Editing a minibinder against a DUF3617 domain-containing protein

The binder covers a broad face of beta strands on its target, a DUF3617 domain-containing protein. This surface combines hydrophobic side chains with serines and threonines, and is bordered by glutamates and glycine-containing loops. The 79-residue binder meets it mainly with its first and third helices. All structures and binding changes here are computed predictions, not observations.

Target: MMLRNMAVAALVAFPMVALAETPNVTAGEWEFVSKTSVSGEMEIPDQTETERQCISQEELDDAEFGFIEEEEGCELLDQDMNEDGLSYSMVCRAEGGEATIDGEMRFMGERIEGNVDILTQSPMGELSMNTVIEGEYLGECE

Starting binder: GPSRSIAKAYKLVIKPIIIIIANGKKGLSPETLDRLPETLDEAPEALANGDDDDDDDSFGRAALRSLIRALKQLVKRLQ

Co-folded model of the target and the binder:
């Protein structure tokens, strides 16, 4: 009996931080262009991809939008989310090497701008990758 | 949300890149190639076919494709 009451009170104290932030993104049809660059000893041409997607208001209103859950093999070092953007830092490890990932995204209403830096390191070498993300609102879906 | 995109990025891109770099600059051995998920060849198609998490994946699909293509180019240069 008494343990249930104390547990409820503790939970109420923490959820306040998770509320309120709907991203400044217009629901509708979007075009995303992403370009990945690789630096290291090998010369690799930039890789560009374009995708059109419908972003629903339901996705934007999801209370867990922008929440990043740790995956096995990765440790989330920092994350932040508000209506104007998100950012995160992670370290992932596998088989004698590690990767540091730093990501950010800006929500600008009818534009989205993102950047992801990935630095992979091991005693045998390293590789740096960077992805630039640009999104543009095109109108209503359909 | 973005958490699903991160999980896909780890399996499809981050872990393979770590394995490639940890095995050195000499190019991929048959053993290293066996570790790369066959999904490198199928990943762009799997992303395009959609699933129940389309809302969460919309923000990162082009980014994941560009990363996967960069990884494929890296593997080609090592062969």
């Amino acid at each position: 009996m008494m343990l249930r009451n104390m547990a409820v009170a503790a939970l109420v104290a923490f959820p306040m931080v998770a509320l309120a932030e709907t991203p400044n993104v217009t629901a509708g049809e979007w075009e995303f262009v992403s370009k990945t660059s690789v630096s290291g000893e090998m010369e690799i041409p930039d890789q560009t991809e374009t995708e059109r997607q419908c972003i629903s208001q339901e996705e934007l209103d999801d209370a867990e939008f922008g929440f990043i859950e740790e995956e096995e093999g990765c440790e989330l070092l920092d994350q932040d989310m508000n209506e104007d953007g998100l950012s995160y830092s992670m370290v992932c490890r596998a088989e004698g090497g590690e990767a540091t990932i730093d990501g950010e995204m800006r929500f600008m209403g009818e534009r989205i701008e993102g950047n992801v830096d990935i630095l992979t390191q091991s005693p045998m070498g390293e590789l740096s990758m960077n992805t630039v993300i640009e999104g543009e609102y095109l109108g209503e879906c359909e | 949300g973005p958490s699903r995109s991160i999980a896909k990025a780890y399996k499809l891109v981050i872990k393979p890149i770590i394995i490639i770099i940890a095995n050195g600059k000499k190019g991929l051995s048959p053993e290293t190639l066996d570790r790369l998920p066959e999904t490198l060849d199928e990943a762009p198609e799997a992303l395009a076919n959609g699933d129940d998490d389309d809302d969460d994946d919309s923000f990162g699909r082009a980014a994941l494709r560009s990363l996967i293509r960069a990884l494929k180019q890296l593997v080609k240069r090592l062969q």

Each variant is made from, and compared with, the best design so far. Edits are always to the binder.

Variant 1 combines Ile6Arg, Tyr10Asn and Ala62Ser. In the first helix, Ile6 packs against target Tyr88 and Met90, and Tyr10 against Cys74 and Cys92; in the third, Ala62 touches target Glu49. The variant ranks far lower and has no reliable docked structure. Putting polar groups on a hydrophobic patch is a plausible cause, though the edits cannot be separated.

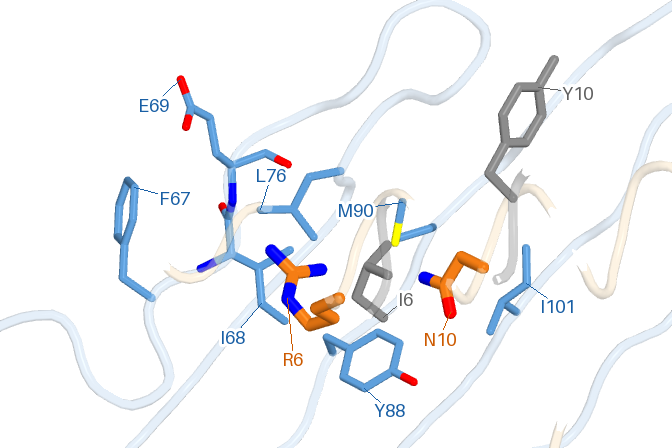
Tyr10Asn and Ile6Arg on the earlier pose near target Tyr88 and Met90, with old side chains gray, new ones orange and target residues blue. Each close-up shows one of several predicted models, with close polar atoms joined by dashes; a bond that most other predictions lack is treated as absent in the text.

Variant 2 pairs Lys8His, at a first-helix position without steady contact, with Ala70Thr, where the third helix rests on target Thr36. It is predicted to bind more weakly. Its placement is uncertain, so contacts offer no explanation.

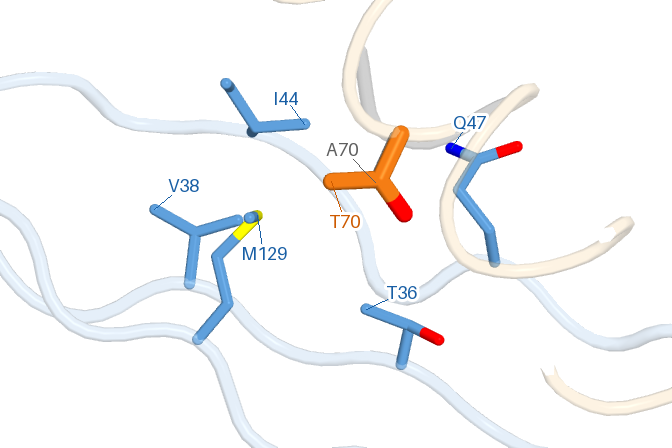
Ala70Thr beside target Thr36, Val38 and Met129.

Variant 3 joins Ser3Arg and Asp56Arg, both in loops, to Ala70Thr. Ser3 grazes target Phe67, Ile68 and Glu69, Asp56 grazes Glu59, and Ala70 sits on Thr36. Predicted binding improves greatly, and all three edits are carried forward. Arg3 packs against target Phe67 and Glu69, Arg56 remains peripheral, and Thr70 keeps the Thr36 contact. Added positive charge probably suits this acidic border, although no edit is isolated.

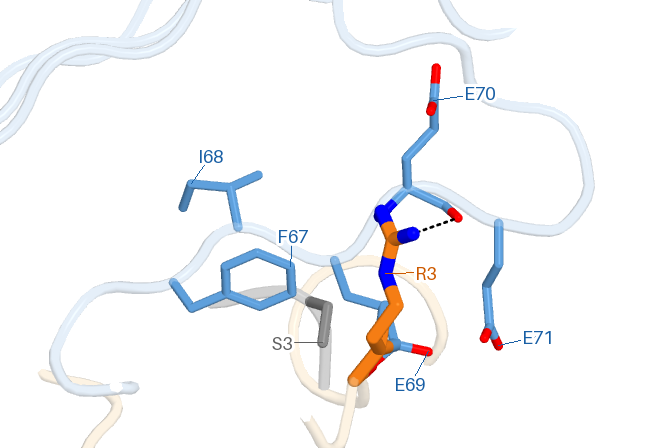
Ser3Arg near target Phe67, Ile68 and Glu69, with the old binder laid onto the new pose.

Variant 4 carries Tyr10Phe, Phe59Leu and Ala63Lys. Tyr10 lies on target Gly73, Cys74 and Cys92 and hydrogen-bonds to the Arg93 backbone. The loop residue Phe59 meets a hydrophobic cluster including target Phe32 and Met105, while third-helix Ala63 touches Ile133 and makes a backbone hydrogen bond to Ser34. The set is predicted to be strongly deleterious. No dependable pose emerges; the missing hydroxyl, smaller residue 59 or crowding at 63 could each contribute.

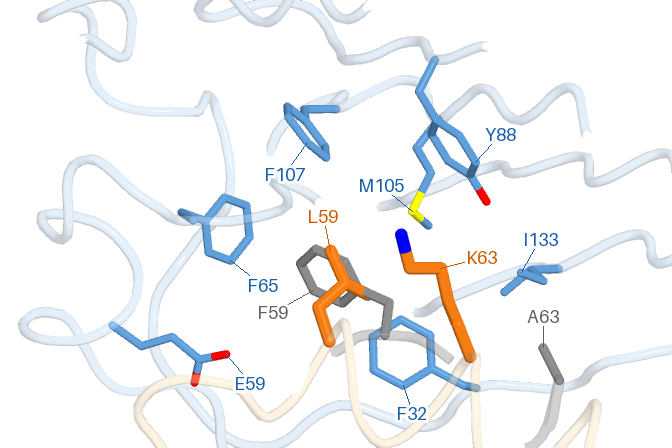
Phe59Leu and Ala63Lys near target Phe32, Met105 and Ile133.

Variant 5 couples Tyr10Phe, at the residue bonded to target Arg93, with Arg35Lys, in the second helix and currently without steady contact. It ranks far lower, with no trustworthy docking. Because Arg35Lys is conservative, suspicion falls on the loss of the tyrosine hydroxyl.

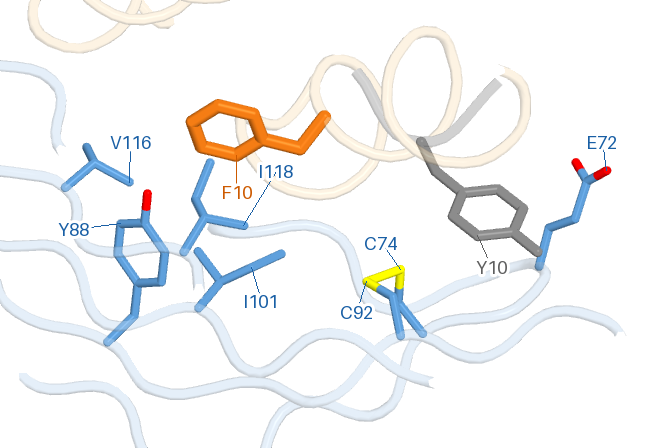
Tyr10Phe on the earlier pose, near target Cys74, Cys92 and Ile101.

Variant 6 introduces Lys8His, Ile21Asn and Gly24Lys. Lys8 and the loop residue Gly24 have no steady partners. Ile21, late in the first helix, packs against target Thr120, Gly125, Glu126 and Leu127, with a backbone hydrogen bond to Ser122. The variant is predicted to bind more tightly and becomes the best design so far. Asn21 hydrogen-bonds to target Thr120, Ser122 and the Gly125 backbone, Lys24 bonds to the Glu126 backbone, and His8 stays free. This target loop seems to reward polar partners for its backbone.

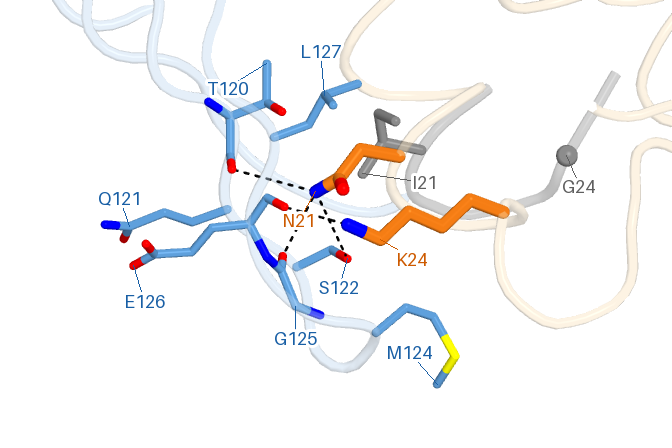
Ile21Asn and Gly24Lys beside target Thr120, Ser122, Gly125 and Glu126.

Variant 7 makes Ile18Leu, Lys24Glu and Phe59Tyr. First-helix Ile18 covers target Arg93, Ala94 and Gly97 through Ala99, Lys24 bonds to the Glu126 backbone, and Phe59 now only brushes Ile133. The edits are predicted to impair binding severely. The binder shifts: Leu18 leaves target Arg93, Glu98 and Ala99, Glu24 moves to Met42, and Tyr59 settles against Phe32 and Met105. Lost loop contacts may outweigh the new packing.

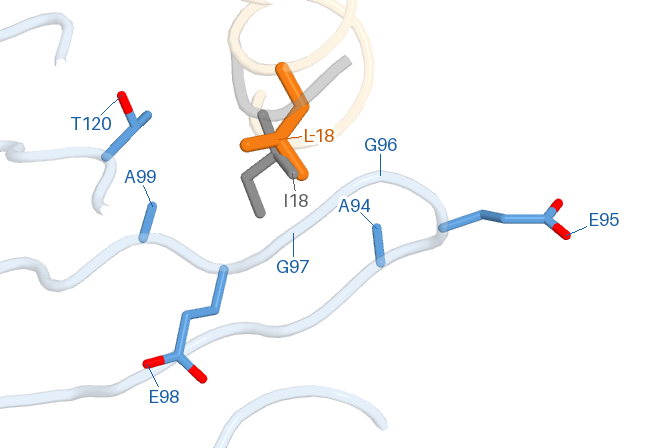
Ile18Leu near target Ala94, Gly97, Ala99 and Thr120.

Variant 8 tests Ile14Leu and Arg65Lys. First-helix Ile14 sits on target Cys92 and Ile101, and third-helix Arg65 forms a salt bridge with Glu49. Binding is predicted to be much worse. Leu14 trades target Ile101 for Ile118, Lys65 bridges to Glu51 instead, and binder Arg4 loses its backbone bonds to target Phe67 and Glu69. Leucine's different branching may fit less well here.

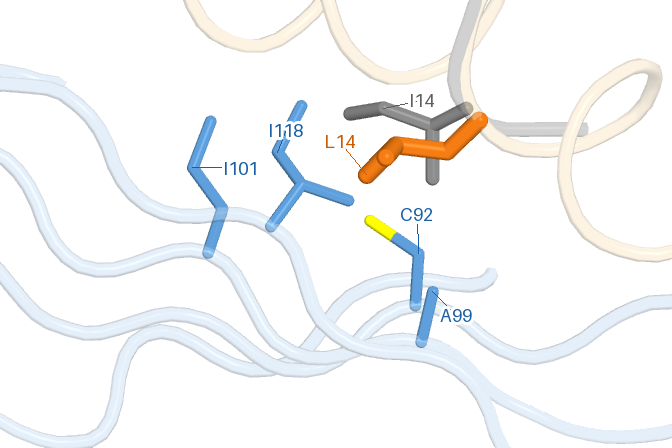
Ile14Leu among target Cys92, Ile101 and Ile118.

Variant 9 comprises Tyr10His, Ile17Leu and Ala63His. Tyr10 bonds to target Arg93, first-helix Ile17 packs against Ile118, Thr120 and Met129, and Ala63 meets Ser34 and Ile133. It ranks lower. His10 keeps the target cysteines but loses the Arg93 bond, Leu17 loses Ile118, and His63 adds Val116 and Thr131. Histidine at 10 is probably too short to replace tyrosine.

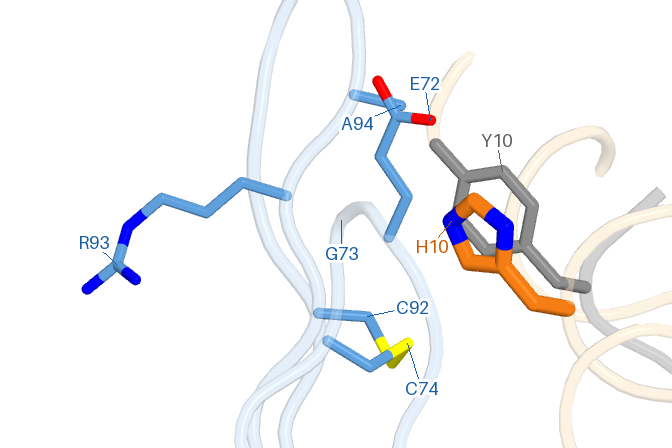
Tyr10His near target Cys74, Cys92 and Arg93.

Variant 10 brings Ser58Ala and Ser66Thr. Ser58, in the loop before the third helix, has no steady contact; Ser66, within that helix, hydrogen-bonds to target Thr36 and touches Glu49. The pair is predicted to be beneficial and is kept. Ala58 reaches target Ile68, while Thr66 retains the bond and adds packing against Ser34, Gln47 and Thr48. The extra methyl likely fills space without sacrificing the hydroxyl, though Ala58 may share the credit.

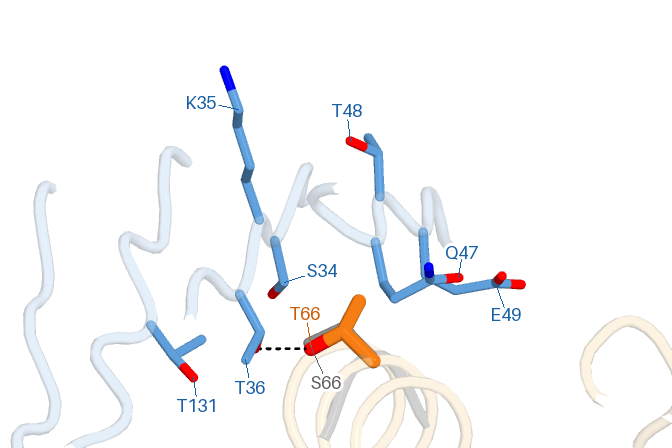
Ser66Thr among target Ser34, Thr36, Gln47, Thr48 and Glu49.

Variant 11 contains Ile17Leu, Ala63Arg and Arg77Tyr. Ile17 now touches target Thr120, Leu127 and Met129, Ala63 meets Ser34 and Ile133, and Arg77, near the binder's end, rests on Ile44. It is predicted to bind far more weakly. Leu17 keeps the same partners and Tyr77 adds target Met42, but Arg63 loses the Ser34 bond and binder Phe59 leaves target Ile101 and Ile118. Bulk at 63 may unsettle this region.

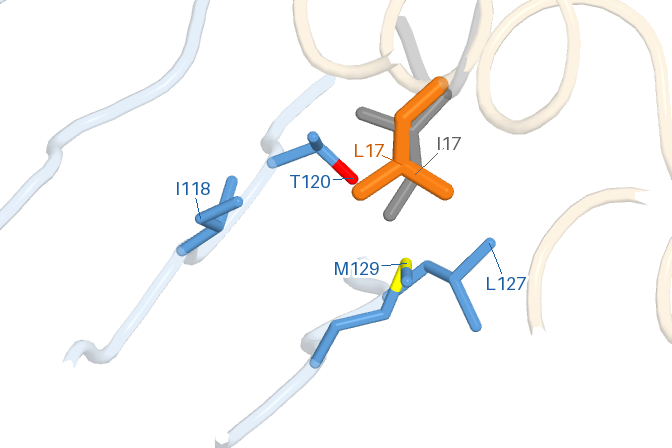
Ile17Leu beside target Thr120, Leu127 and Met129.

Variant 12 groups Tyr10Phe, Leu67Gln and Leu71Ala. Tyr10 bonds to target Arg93; in the third helix, Leu67 packs against Thr36, Ile118 and Met129, and Leu71 against Met129. Predicted binding is worse. Phe10 lacks the Arg93 bond, Gln67 exchanges target Thr36 and Ile118 for a hydrogen bond to Thr131, and Ala71 loses contact. One new bond apparently cannot repay these losses.

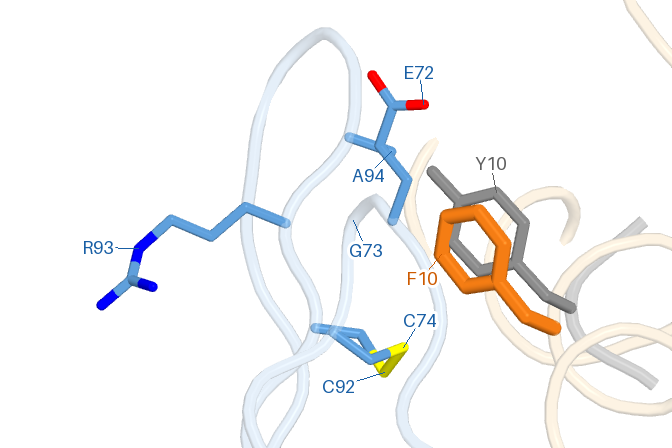
Tyr10Phe near target Gly73, Cys74, Cys92 and Arg93.

Variant 13 applies Phe59Ala and Ala63Arg. Phe59 currently packs against target Ile101, Val116 and Ile118, and Ala63 meets Ser34 and Ile133. The variant ranks lower. Ala59 touches only target Phe32, while Arg63 adds Thr131 but again loses the Ser34 bond. Swapping the large and small positions probably spoils the fit.

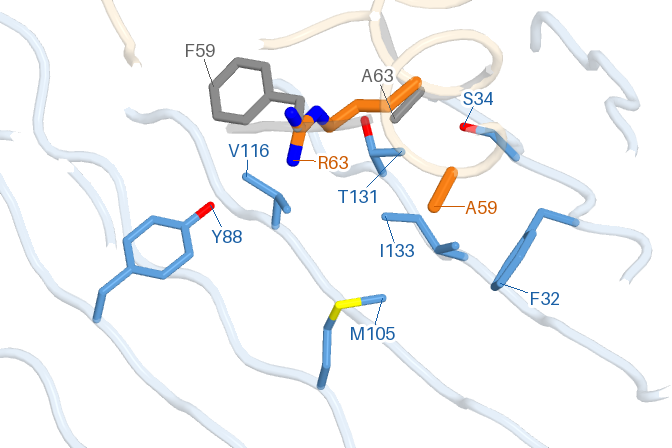
Ala63Arg and Phe59Ala near target Phe32, Ser34, Thr131 and Ile133.

Variant 14 consists of Ile17Leu, Lys25Asn and Arg77Tyr. Ile17 lies on target Thr120, Leu127 and Met129, the loop residue Lys25 on Met124, and Arg77 on Ile44. A large impairment of binding is predicted. All these contacts survive, and Tyr77 adds target Met42, so local packing does not explain it. Farther away, binder Pro2 and Arg3 lose contacts with the acidic border.

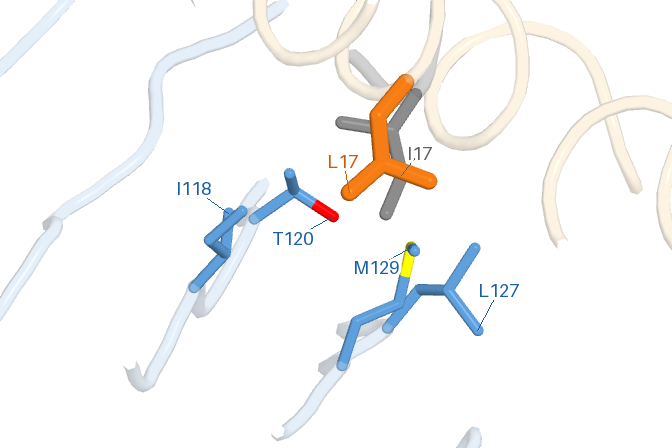
Ile17Leu among target Ile118, Thr120, Leu127 and Met129.

Variant 15 combines Arg3Gln, Tyr10Phe and Arg77Met. Arg3 forms a salt bridge with target Glu64 and touches Glu69, Tyr10 bonds to Arg93, and Arg77 rests on Ile44. The set is predicted to be deleterious. Gln3 only grazes target Glu69, Phe10 moves to Glu71 and Met90, and Met77 adds Met42. Losing both the salt bridge and the hydroxyl likely loosens the binder's N-terminal region.

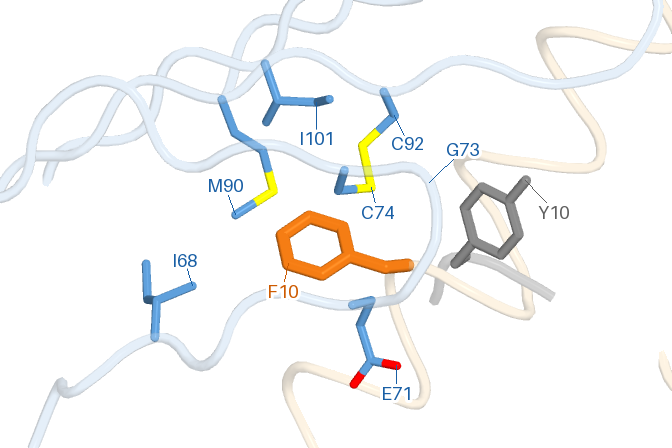
Tyr10Phe near target Glu71, Cys74, Met90 and Cys92.

Variant 16 pairs Ile14Leu, at the contact with target Cys92 and Ile101, with Arg77Asn, at the contact with Ile44. It ranks far lower. Leu14 again reaches target Ile118, this time leaving Cys92, and Asn77 hardly reaches the target. Both Leu14 variants fare badly, suggesting that isoleucine's shape matters, though neither isolates it.

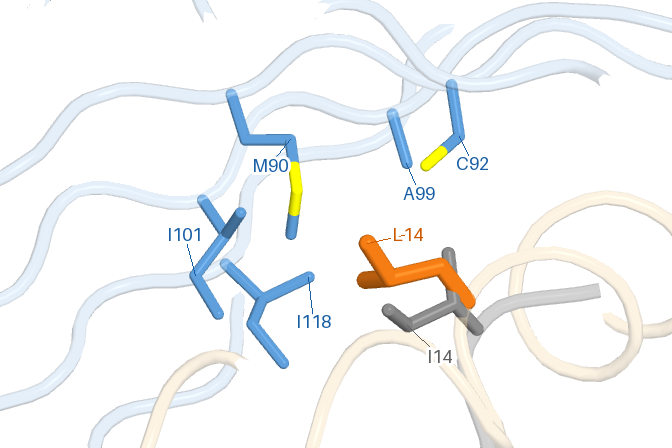
Ile14Leu near target Cys92, Ala99, Ile101 and Ile118.

Variant 17 makes Lys15Glu, Ala22Lys and Phe59Ala. In the first helix, Lys15 touches target Ala94 and Ala22 touches Gly96; Phe59 lies on Ile101, Val116 and Ile118. It is predicted to bind much worse. Lys22 bonds to the target Glu95 backbone, but Glu15 sits close to that residue's negative charge, and Ala59 touches Phe32 and Met105 instead. Repulsion and lost hydrophobic bulk are both plausible causes.

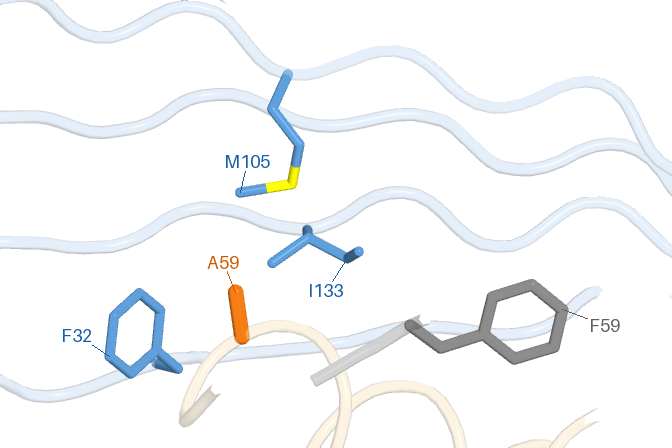
Phe59Ala near target Phe32, Met105 and Ile133, with the old binder laid onto the new pose.

The best design overall is variant 10, which ranks far higher than the start and has a confidently predicted interface. It carries Ser3Arg, Lys8His, Ile21Asn, Gly24Lys, Asp56Arg, Ser58Ala, Ser66Thr and Ala70Thr.

Final binder: GPRRSIAHAYKLVIKPIIIINANKKKGLSPETLDRLPETLDEAPEALANGDDDDDRDAFGRAALRTLIRTLKQLVKRLQ

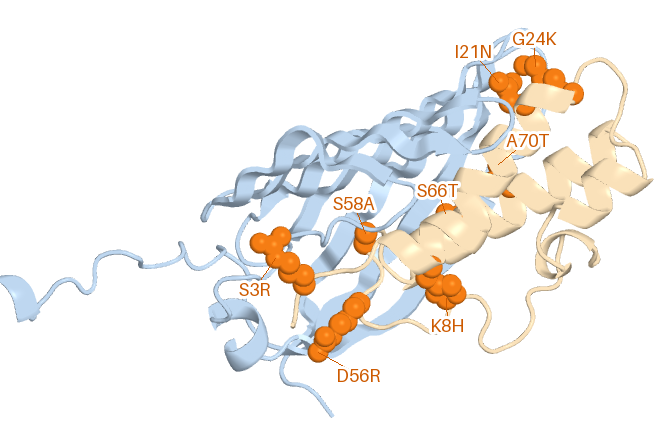
The final complex, with the target pale blue, the binder pale orange and side chains that differ from the start as orange spheres.

The predictions favor a hydrophobic center with well-matched polar edges, with the caveat that every variant changes several positions. On the binder's first helix they favor Ile6, Ile14, Ile17 and Ile18 for packing, and Tyr10 for covering the target cysteines while bonding to the Arg93 backbone. Binder Phe59, Leu67 and Leu71 complete the hydrophobic face. Along the third helix, small Ala63 and hydroxyl-bearing Thr66 suit target Ser34 and Thr36. At the edges, binder Asn21 and Lys24 supply hydrogen bonds to the target loop from Ser122 to Glu126, while binder Arg3, Arg65 and Arg69 pair with target glutamates.

The predictions argue against replacing binder Tyr10, even with phenylalanine, swapping isoleucine for leucine at 14, 17 or 18, shrinking Phe59 or enlarging Ala63. They also disfavor glutamate at binder positions 15 and 24, and every variant that replaces Arg77 ranks lower, even where it adds hydrophobic contact.